# Side-chain edits in a minibinder against a Weeksellaceae four-helix bundle protein

The target was a four-helix bundle protein from Weeksellaceae.

Target sequence: MCHDAVCLMIELAKIPVYRVIFRLHIYIDRVVNAYPKKYYHTIGQRIIKTNLAVVETLYSIATSQGKPQQKHFKRMTRKIDQLKLYMRLSFECRLLKVKQMTCIFREITNIEKQLYLWQQSQKLC

Starting binder sequence: NRRRKLRALLRQSEAVGKALSEAESDGSLSSETVESLIDIYAEVAERHIENPLGPLSESELAAIVSNNGADEDEFAALLAAVAQQ

The two are predicted to dock like this:
């Protein structure tokens, strides 16, 4: 338990995109914590779960190689797409302001670019 | 119609975020400039939600850029975001 958590922190710190993913994770968590109670317990819980899954999938990418690693990259794409969906729904429900949406998609675009380049580099090795 | 305008603004905010990230990545804009443009865009765009005029036009985006001392690269990034709607 404690050993596994320490290993996760150490391995994530070695990944260049980790800082962007972790910063986005904290930002989204703060944003969701401000949702009205009605939404916090519904779409908010889905966002919290997906937000954590992105970090967990990053660790799976970092600790694997070959075909298993490529499967984790695909899972990451799916989790990020789910997160985008929840942000769009949150905006339509007036849970997000324009600034929050714009900032979130700026960071997601950065993350997707870095993940794409990382995935391609792993295919060549 | 209010919902249709909100969805159009959703698409615009998403596209602006993407365009600014790309300009940041290729070195056309600094992170500080990107953050400033997001603040200015968001302030003006939020007023459009309250006054149901819809997404910002190209001329309104150009005014944001010009009025805040942004250059042609910053203007190009905002126009690219609008064009992707």

All structures and binding effects described here were predicted by computation, and none was measured.

## 1. S31→Q

In helix 2 of the binder, S31 made only marginal contact with target R106. Modelling S31→Q suggested much poorer binding than that of the starting sequence, which remained the working design. The mutant could not be placed reliably on the target, and the serine's slight contact did not explain so large a loss.

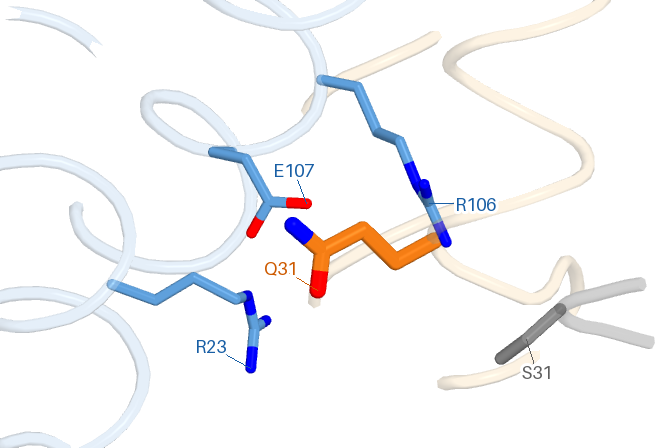
S31→Q overlaid on the earlier pose, with the old side chain in gray, the new one in orange, and target R23, R106 and E107 in blue. In every panel, a dashed line is a polar contact in that particular model; the discussion ignores those that don't recur across predictions.

## 2. S13→N

Binder S13, in helix 1, rested against target M101. The predicted effect of S13→N on binding was strongly detrimental, and the edit was dropped. No dependable bound arrangement emerged. A polar amide may have been costly to bury beside methionine, which offers little hydrogen bonding to replace that of water.

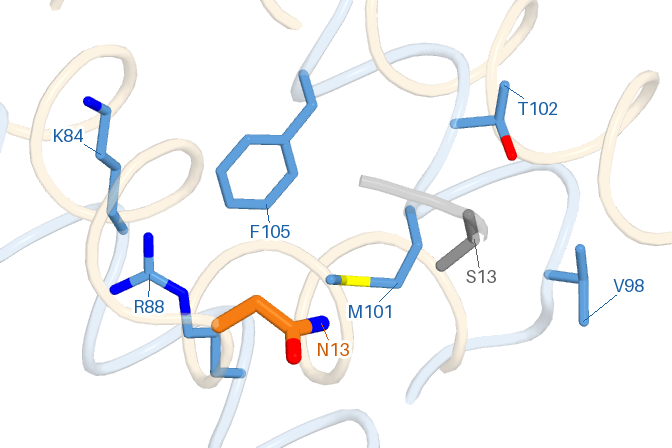
S13→N overlaid on the earlier pose, near target V98, M101, T102 and F105.

## 3. S13→Y + D39→Q

This mutant altered binder S13, which lay against target M101, and D39 in helix 2, which formed a salt bridge with target K99. Introducing S13→Y + D39→Q brought a steep decline in predicted binding, so neither edit was kept. The binding mode became uncertain. Tyrosine may have been too bulky, and glutamine removed the charge opposite K99, but the two effects could not be separated.

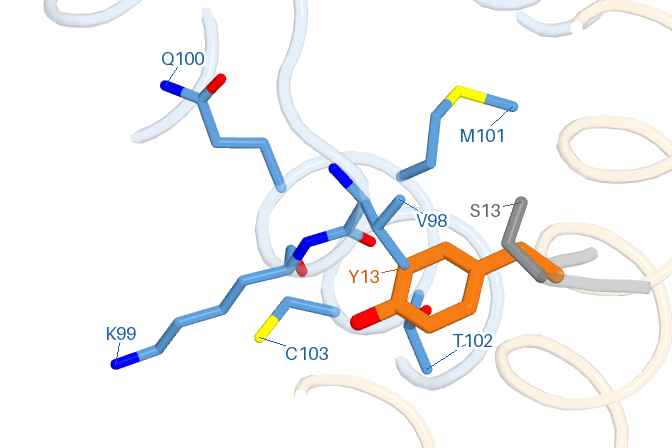
S13→Y overlaid on the earlier pose, near target V98, K99, M101 and T102.

## 4. S21→D + D39→M

In binder helix 1, S21 touched target R106 and T109 and hydrogen-bonded to the backbone of R106 and N110, while binder D39 paired with target K99. Following S21→D + D39→M, the target was expected to be bound far worse than by the working design, which was retained. The complex had no well-defined geometry. Aspartate normally cannot donate a hydrogen bond as serine does, and methionine cannot form a salt bridge, so either edit could have been responsible.

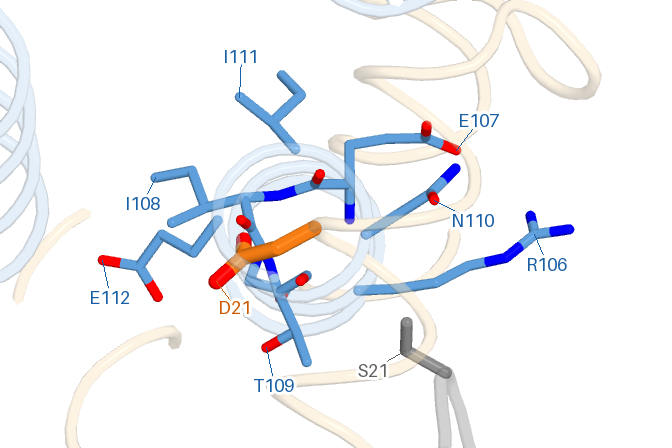
S21→D overlaid on the earlier pose, near target F105, R106, T109 and N110.

## 5. E14→P

Binder E14, in helix 1, formed a salt bridge with target R88 and leaned on F105. Carrying E14→P, the binder was predicted to interact much more weakly than the working design, and the edit was discarded. No trustworthy placement was found. Proline removed the charge and, lacking a backbone amide hydrogen, probably also disturbed the helix.

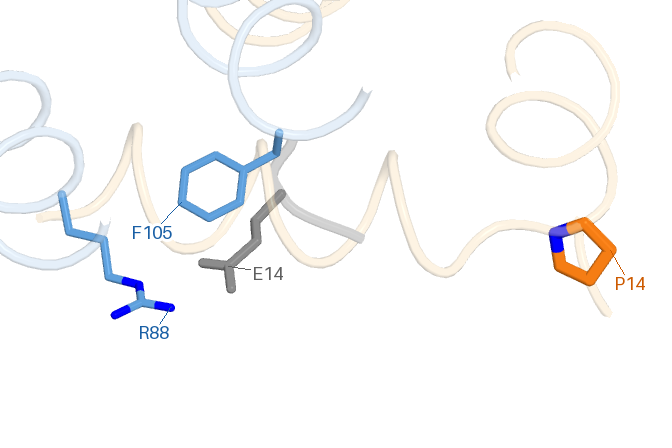
E14→P overlaid on the earlier pose, near target R88 and F105.

## 6. S13→I

This edit replaced binder S13, the small polar neighbour of target M101, with isoleucine. In the S13→I mutant, predicted recognition of the target was greatly improved, and it became the working design.

I13 packed against target F91, V98, M101 and T102. Elsewhere, binder E14 gained packing against target R88, I49 reached target F91, and E50 formed a salt bridge with target R94. Binder L6 lost its contacts with target E92 and R94, as did L9 with target F91. A branched aliphatic side chain probably filled a largely nonpolar hollow that serine left open and that the polar asparagine suited poorly.

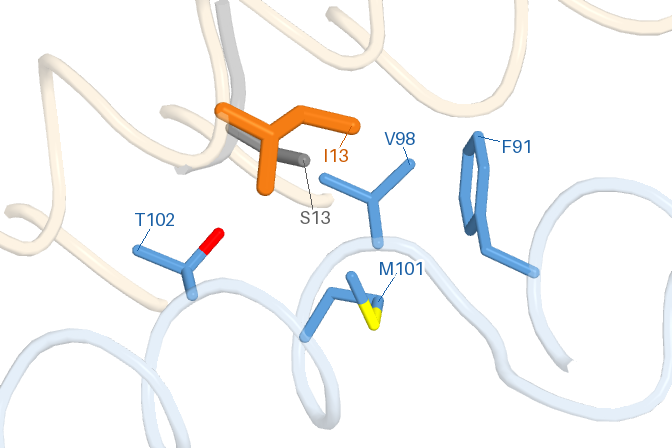
S13→I with target F91, V98, M101 and T102.

## 7. R7→K + E24→D

Both binder residues made salt bridges from helix 1: R7 with target E92, against which it also packed, and E24 with target R106. Modelling R7→K + E24→D suggested far poorer binding, and the pair was rejected. The mutant had no reliable docked position. Since both charges were conserved, side-chain reach or geometry appeared to matter at one or both sites.

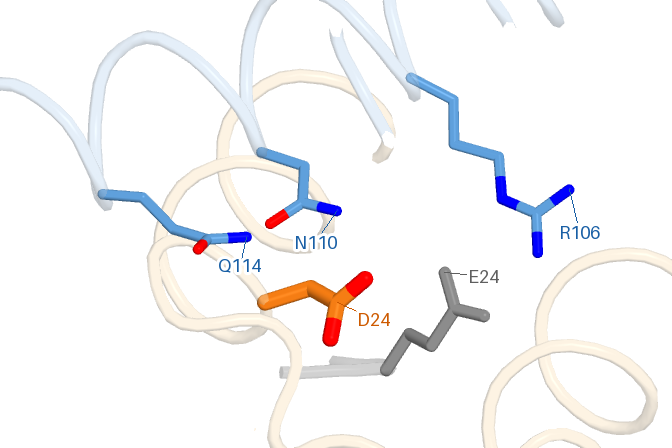
E24→D overlaid on the earlier pose, near target R106, N110 and Q114.

## 8. G17→L

Binder G17, in helix 1, only grazed target T102, F105 and R106. The computed effect of G17→L on binding was severely detrimental, so glycine stayed.

L17 packed against target T102, but binder I13 lost contact with target M101 and T102, and K18 with target T109. Binder R2 came near the like charge of target R94, while L6 and I38 gained contacts with target R94 and R106, respectively. Leucine probably acted as a wedge where glycine had let the helices approach closely.

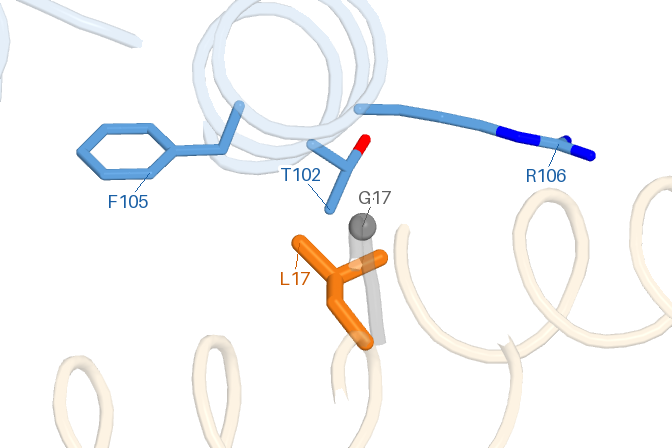
G17→L with target T102, F105 and R106.

## 9. E22→R

In binder helix 1, E22 was just within reach of target T109. Introducing E22→R produced no appreciable shift in predicted binding, and the edit was not adopted. Arginine touched T109 just as lightly, and binder S25 lost a hydrogen bond to target K113. Tolerance of the reversal suggested that charge mattered little at this position.

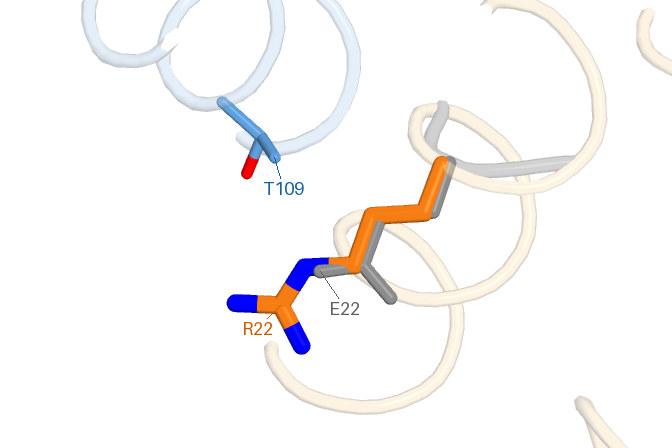
E22→R with target T109.

## 10. D39→I

Here binder D39, the salt-bridge partner of target K99, was edited alone. Following D39→I, the target was predicted to be bound much worse than by the working design, and aspartate was kept. No credible complex was obtained. All three mutants lacking this carboxylate had now fared badly, which pointed to the charge pair with K99, although only this one isolated the position.

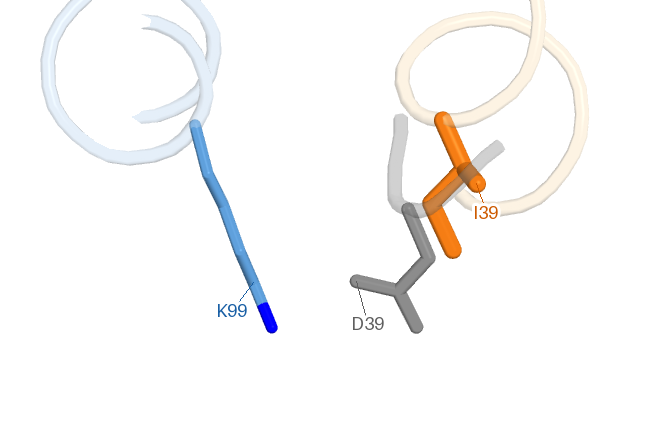
D39→I overlaid on the earlier pose, near target K99.

## 11. E24→P + I49→L

Binder E24 paired with target R106, and I49, in helix 2, lay against target F91. Carrying E24→P + I49→L, the binder formed a far weaker modelled interaction than the working design, and both edits were set aside. Its position on the target was unresolved. Proline removed a salt-bridging group and may have distorted helix 1, though the different branching of leucine could also have contributed.

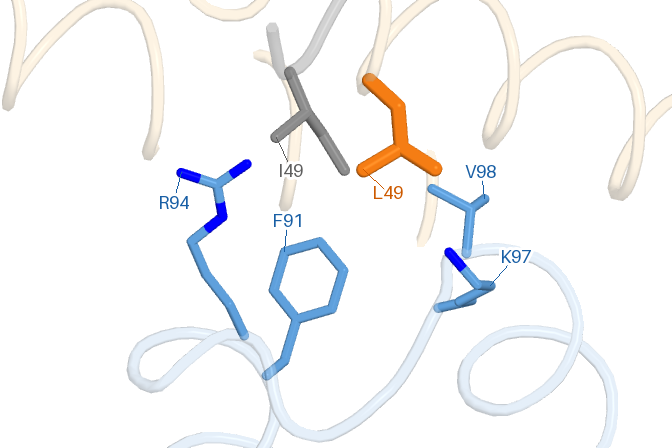
I49→L overlaid on the earlier pose, near target F91, R94, K97 and V98.

## 12. E14→A + S21→T

Binder E14 packed against target R88 and F105 and formed a salt bridge with R88. Binder S21 touched target R106 and T109 and bonded to the backbone of R106 and N110. In the E14→A + S21→T mutant, predicted recognition was much poorer than in the working design, which stood.

A14 retained only F105, while T21 kept the bond to the R106 backbone and packed against T109 and N110. Binder R7 lost its packing with target E92 and S25 its bond to target K113, although I49 gained target V98. Losing the R88 salt bridge was a plausible cause, but a contribution from threonine could not be excluded.

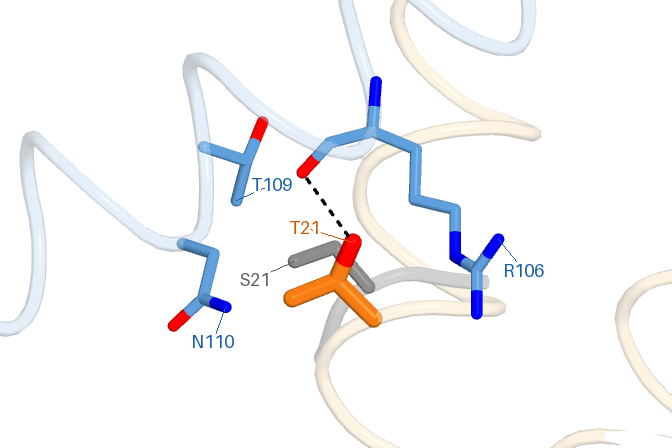
S21→T with target R106, T109 and N110.

## 13. S21→Y

This edit put an aromatic ring in place of binder S21, which bonded to the target backbone at R106 and N110. Modelling S21→Y suggested essentially unchanged binding, and serine was retained. Y21 lay against target R106, T109, N110 and K113 and hydrogen-bonded to N110. Broader packing may have offset the lost backbone bonds, and bulk at this position seemed an unlikely explanation for mutants 4 and 12.

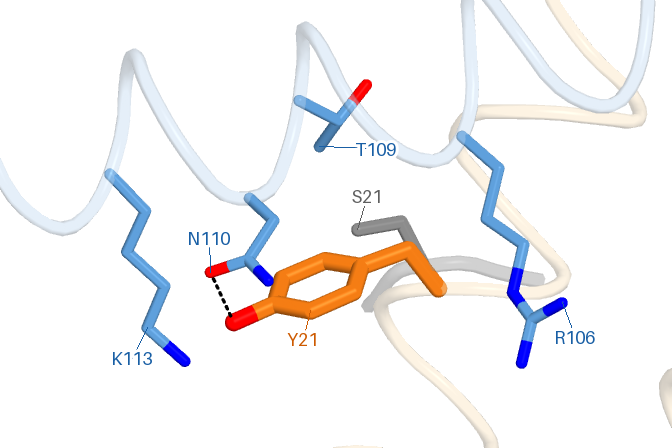
S21→Y with target R106, T109, N110 and K113.

## 14. E22→F + P52→G

Binder E22 brushed target T109, whereas P52, in a loop, had no persistent contact with the target. The predicted effect of E22→F + P52→G on binding was favorable, and both edits joined S13→I in the working design.

F22 packed against target T109 and K113, while G52 made no lasting contact. Binder S21 exchanged its bonds to the target backbone for hydrogen bonds with N110 and K113, including one to K113 from its own backbone. Binder K18 lost its packing against target T109. The ring may have covered the threonine methyl group and the aliphatic part of the lysine, but a loop effect from glycine remained possible.

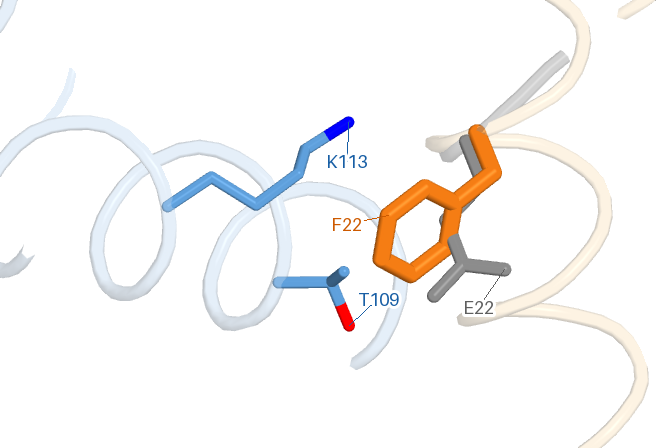
E22→F with target T109 and K113.

## 15. E14→D

This edit shortened binder E14, which paired with target R88 and touched F105, by one methylene group. Introducing E14→D left predicted binding about the same, and glutamate stayed. D14 preserved the salt bridge and the F105 contact, and binder L10 and I13 also reached F105. Set beside the proline and alanine mutants, this suggested that charge mattered more than length here.

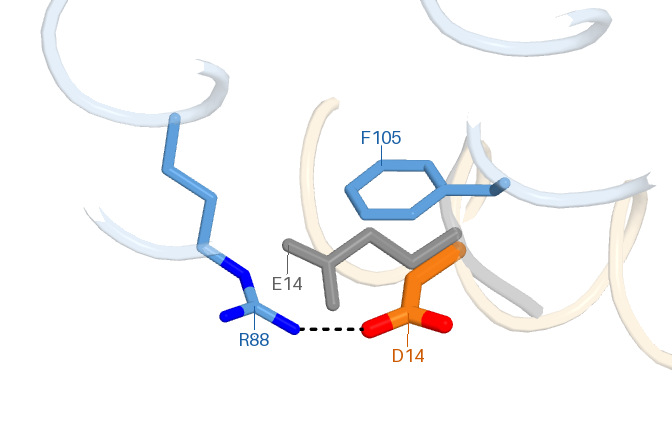
E14→D with target R88 and F105.

## 16. K18→I + S25→A

In binder helix 1, K18 now scarcely reached target T109, and S25 hydrogen-bonded to target K113. Following K18→I + S25→A, the target was expected to be bound about as well as by the working design, and neither edit was carried forward. I18 only skimmed T109, as A25 did K113. The serine's hydrogen bond appeared dispensable, perhaps because binder S21 and F22 also engaged K113.

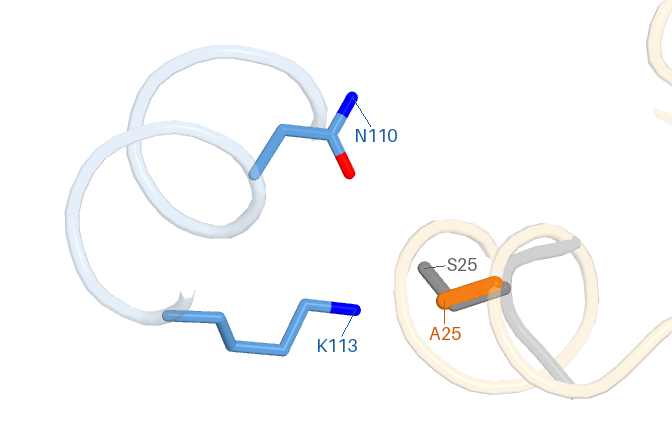
S25→A with target N110 and K113.

## 17. Y41→A + E46→F

Binder Y41 and E46, in helix 2, both packed against target V98, and E46 also hydrogen-bonded to its backbone. Carrying Y41→A + E46→F, the binder was predicted to hold the target far more weakly than the working design, so the pair was dropped. No convincing bound structure resulted. Alanine probably uncovered part of V98, and phenylalanine could not supply the hydrogen bond, but their shares in the loss were unknown.

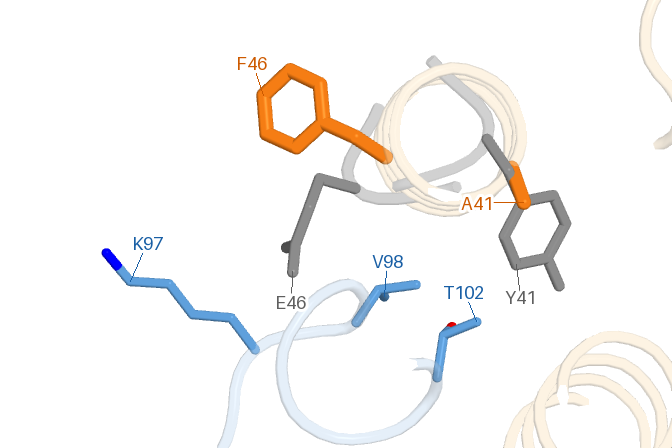
Y41→A + E46→F with target K97, V98 and T102.

## 18. E74→F

Binder E74 lay in helix 4 and had no sustained contact with the target. In the E74→F mutant, predicted recognition was improved over the working design, and the edit was adopted. F74 likewise stayed off the interface, and the only contact gained was a hydrogen bond from binder S21 to the backbone of target N110. The contacts did not explain how this edit helped.

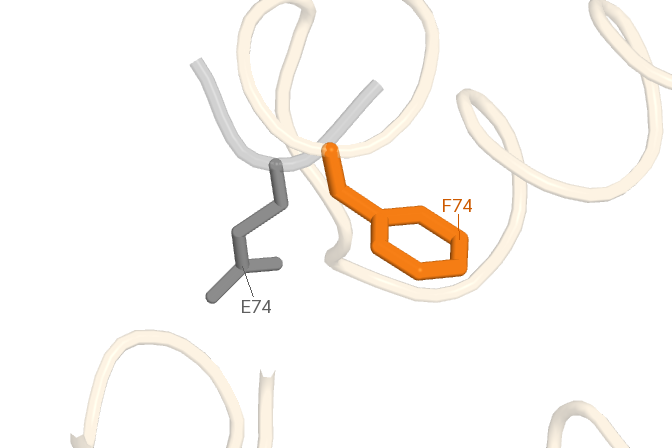
E74→F, with no target residue near enough to be drawn.

## The final design and what the predictions favored

The best design overall carried S13→I + E22→F + P52→G + E74→F. It had a confidently modelled interface and was predicted to bind far better than the starting design.

Final binder sequence: NRRRKLRALLRQIEAVGKALSFAESDGSLSSETVESLIDIYAEVAERHIENGLGPLSESELAAIVSNNGADEDFFAALLAAVAQQ

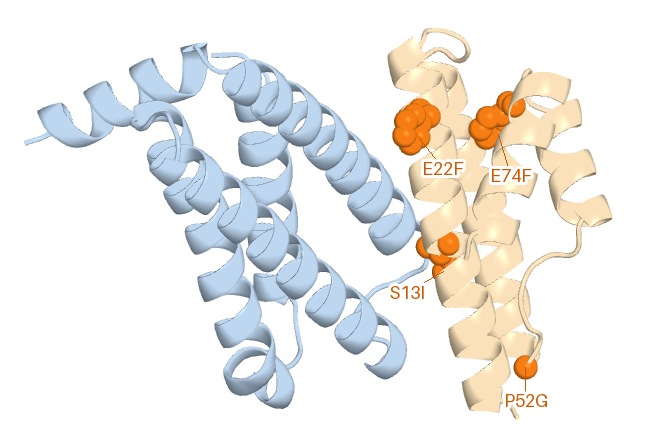
The whole final complex, with the target in pale blue, the binder in pale orange, and side chains that differ from the start as orange spheres.

The predictions favored a nonpolar centre, built from binder helices 1 and 2, over target F91, V98, M101 and T102. The clearest preference was for a medium-sized aliphatic residue, isoleucine, at binder position 13, with glycine preferred to leucine one turn away at 17. Binder L6, L10 and I49 covered target F91, while Y41, A42, A45 and the hydrogen-bonding E46 surrounded target V98, and I38 met target T102. None of these supporting residues was edited alone.

Around this centre, the favored design presented complementary charges: binder R7 to target E92, E14 to R88, E24 and E35 to R106, and D39 to K99. Either acid served at position 14. Near target T109 and K113, binder position 21 accepted serine or tyrosine, and positions 18 and 25 tolerated nonpolar replacements. Phenylalanine at 22 was favored together with glycine at 52, and phenylalanine at 74 was favored for no evident reason.

The predictions argued against a polar amide at binder position 13, glutamine at 31, proline within helix 1 and removal of the acid at 14 or 39. On the evidence of paired edits, they also disfavored shortening the charged side chains at 7 and 24 together, and replacing both Y41 and E46 beside target V98.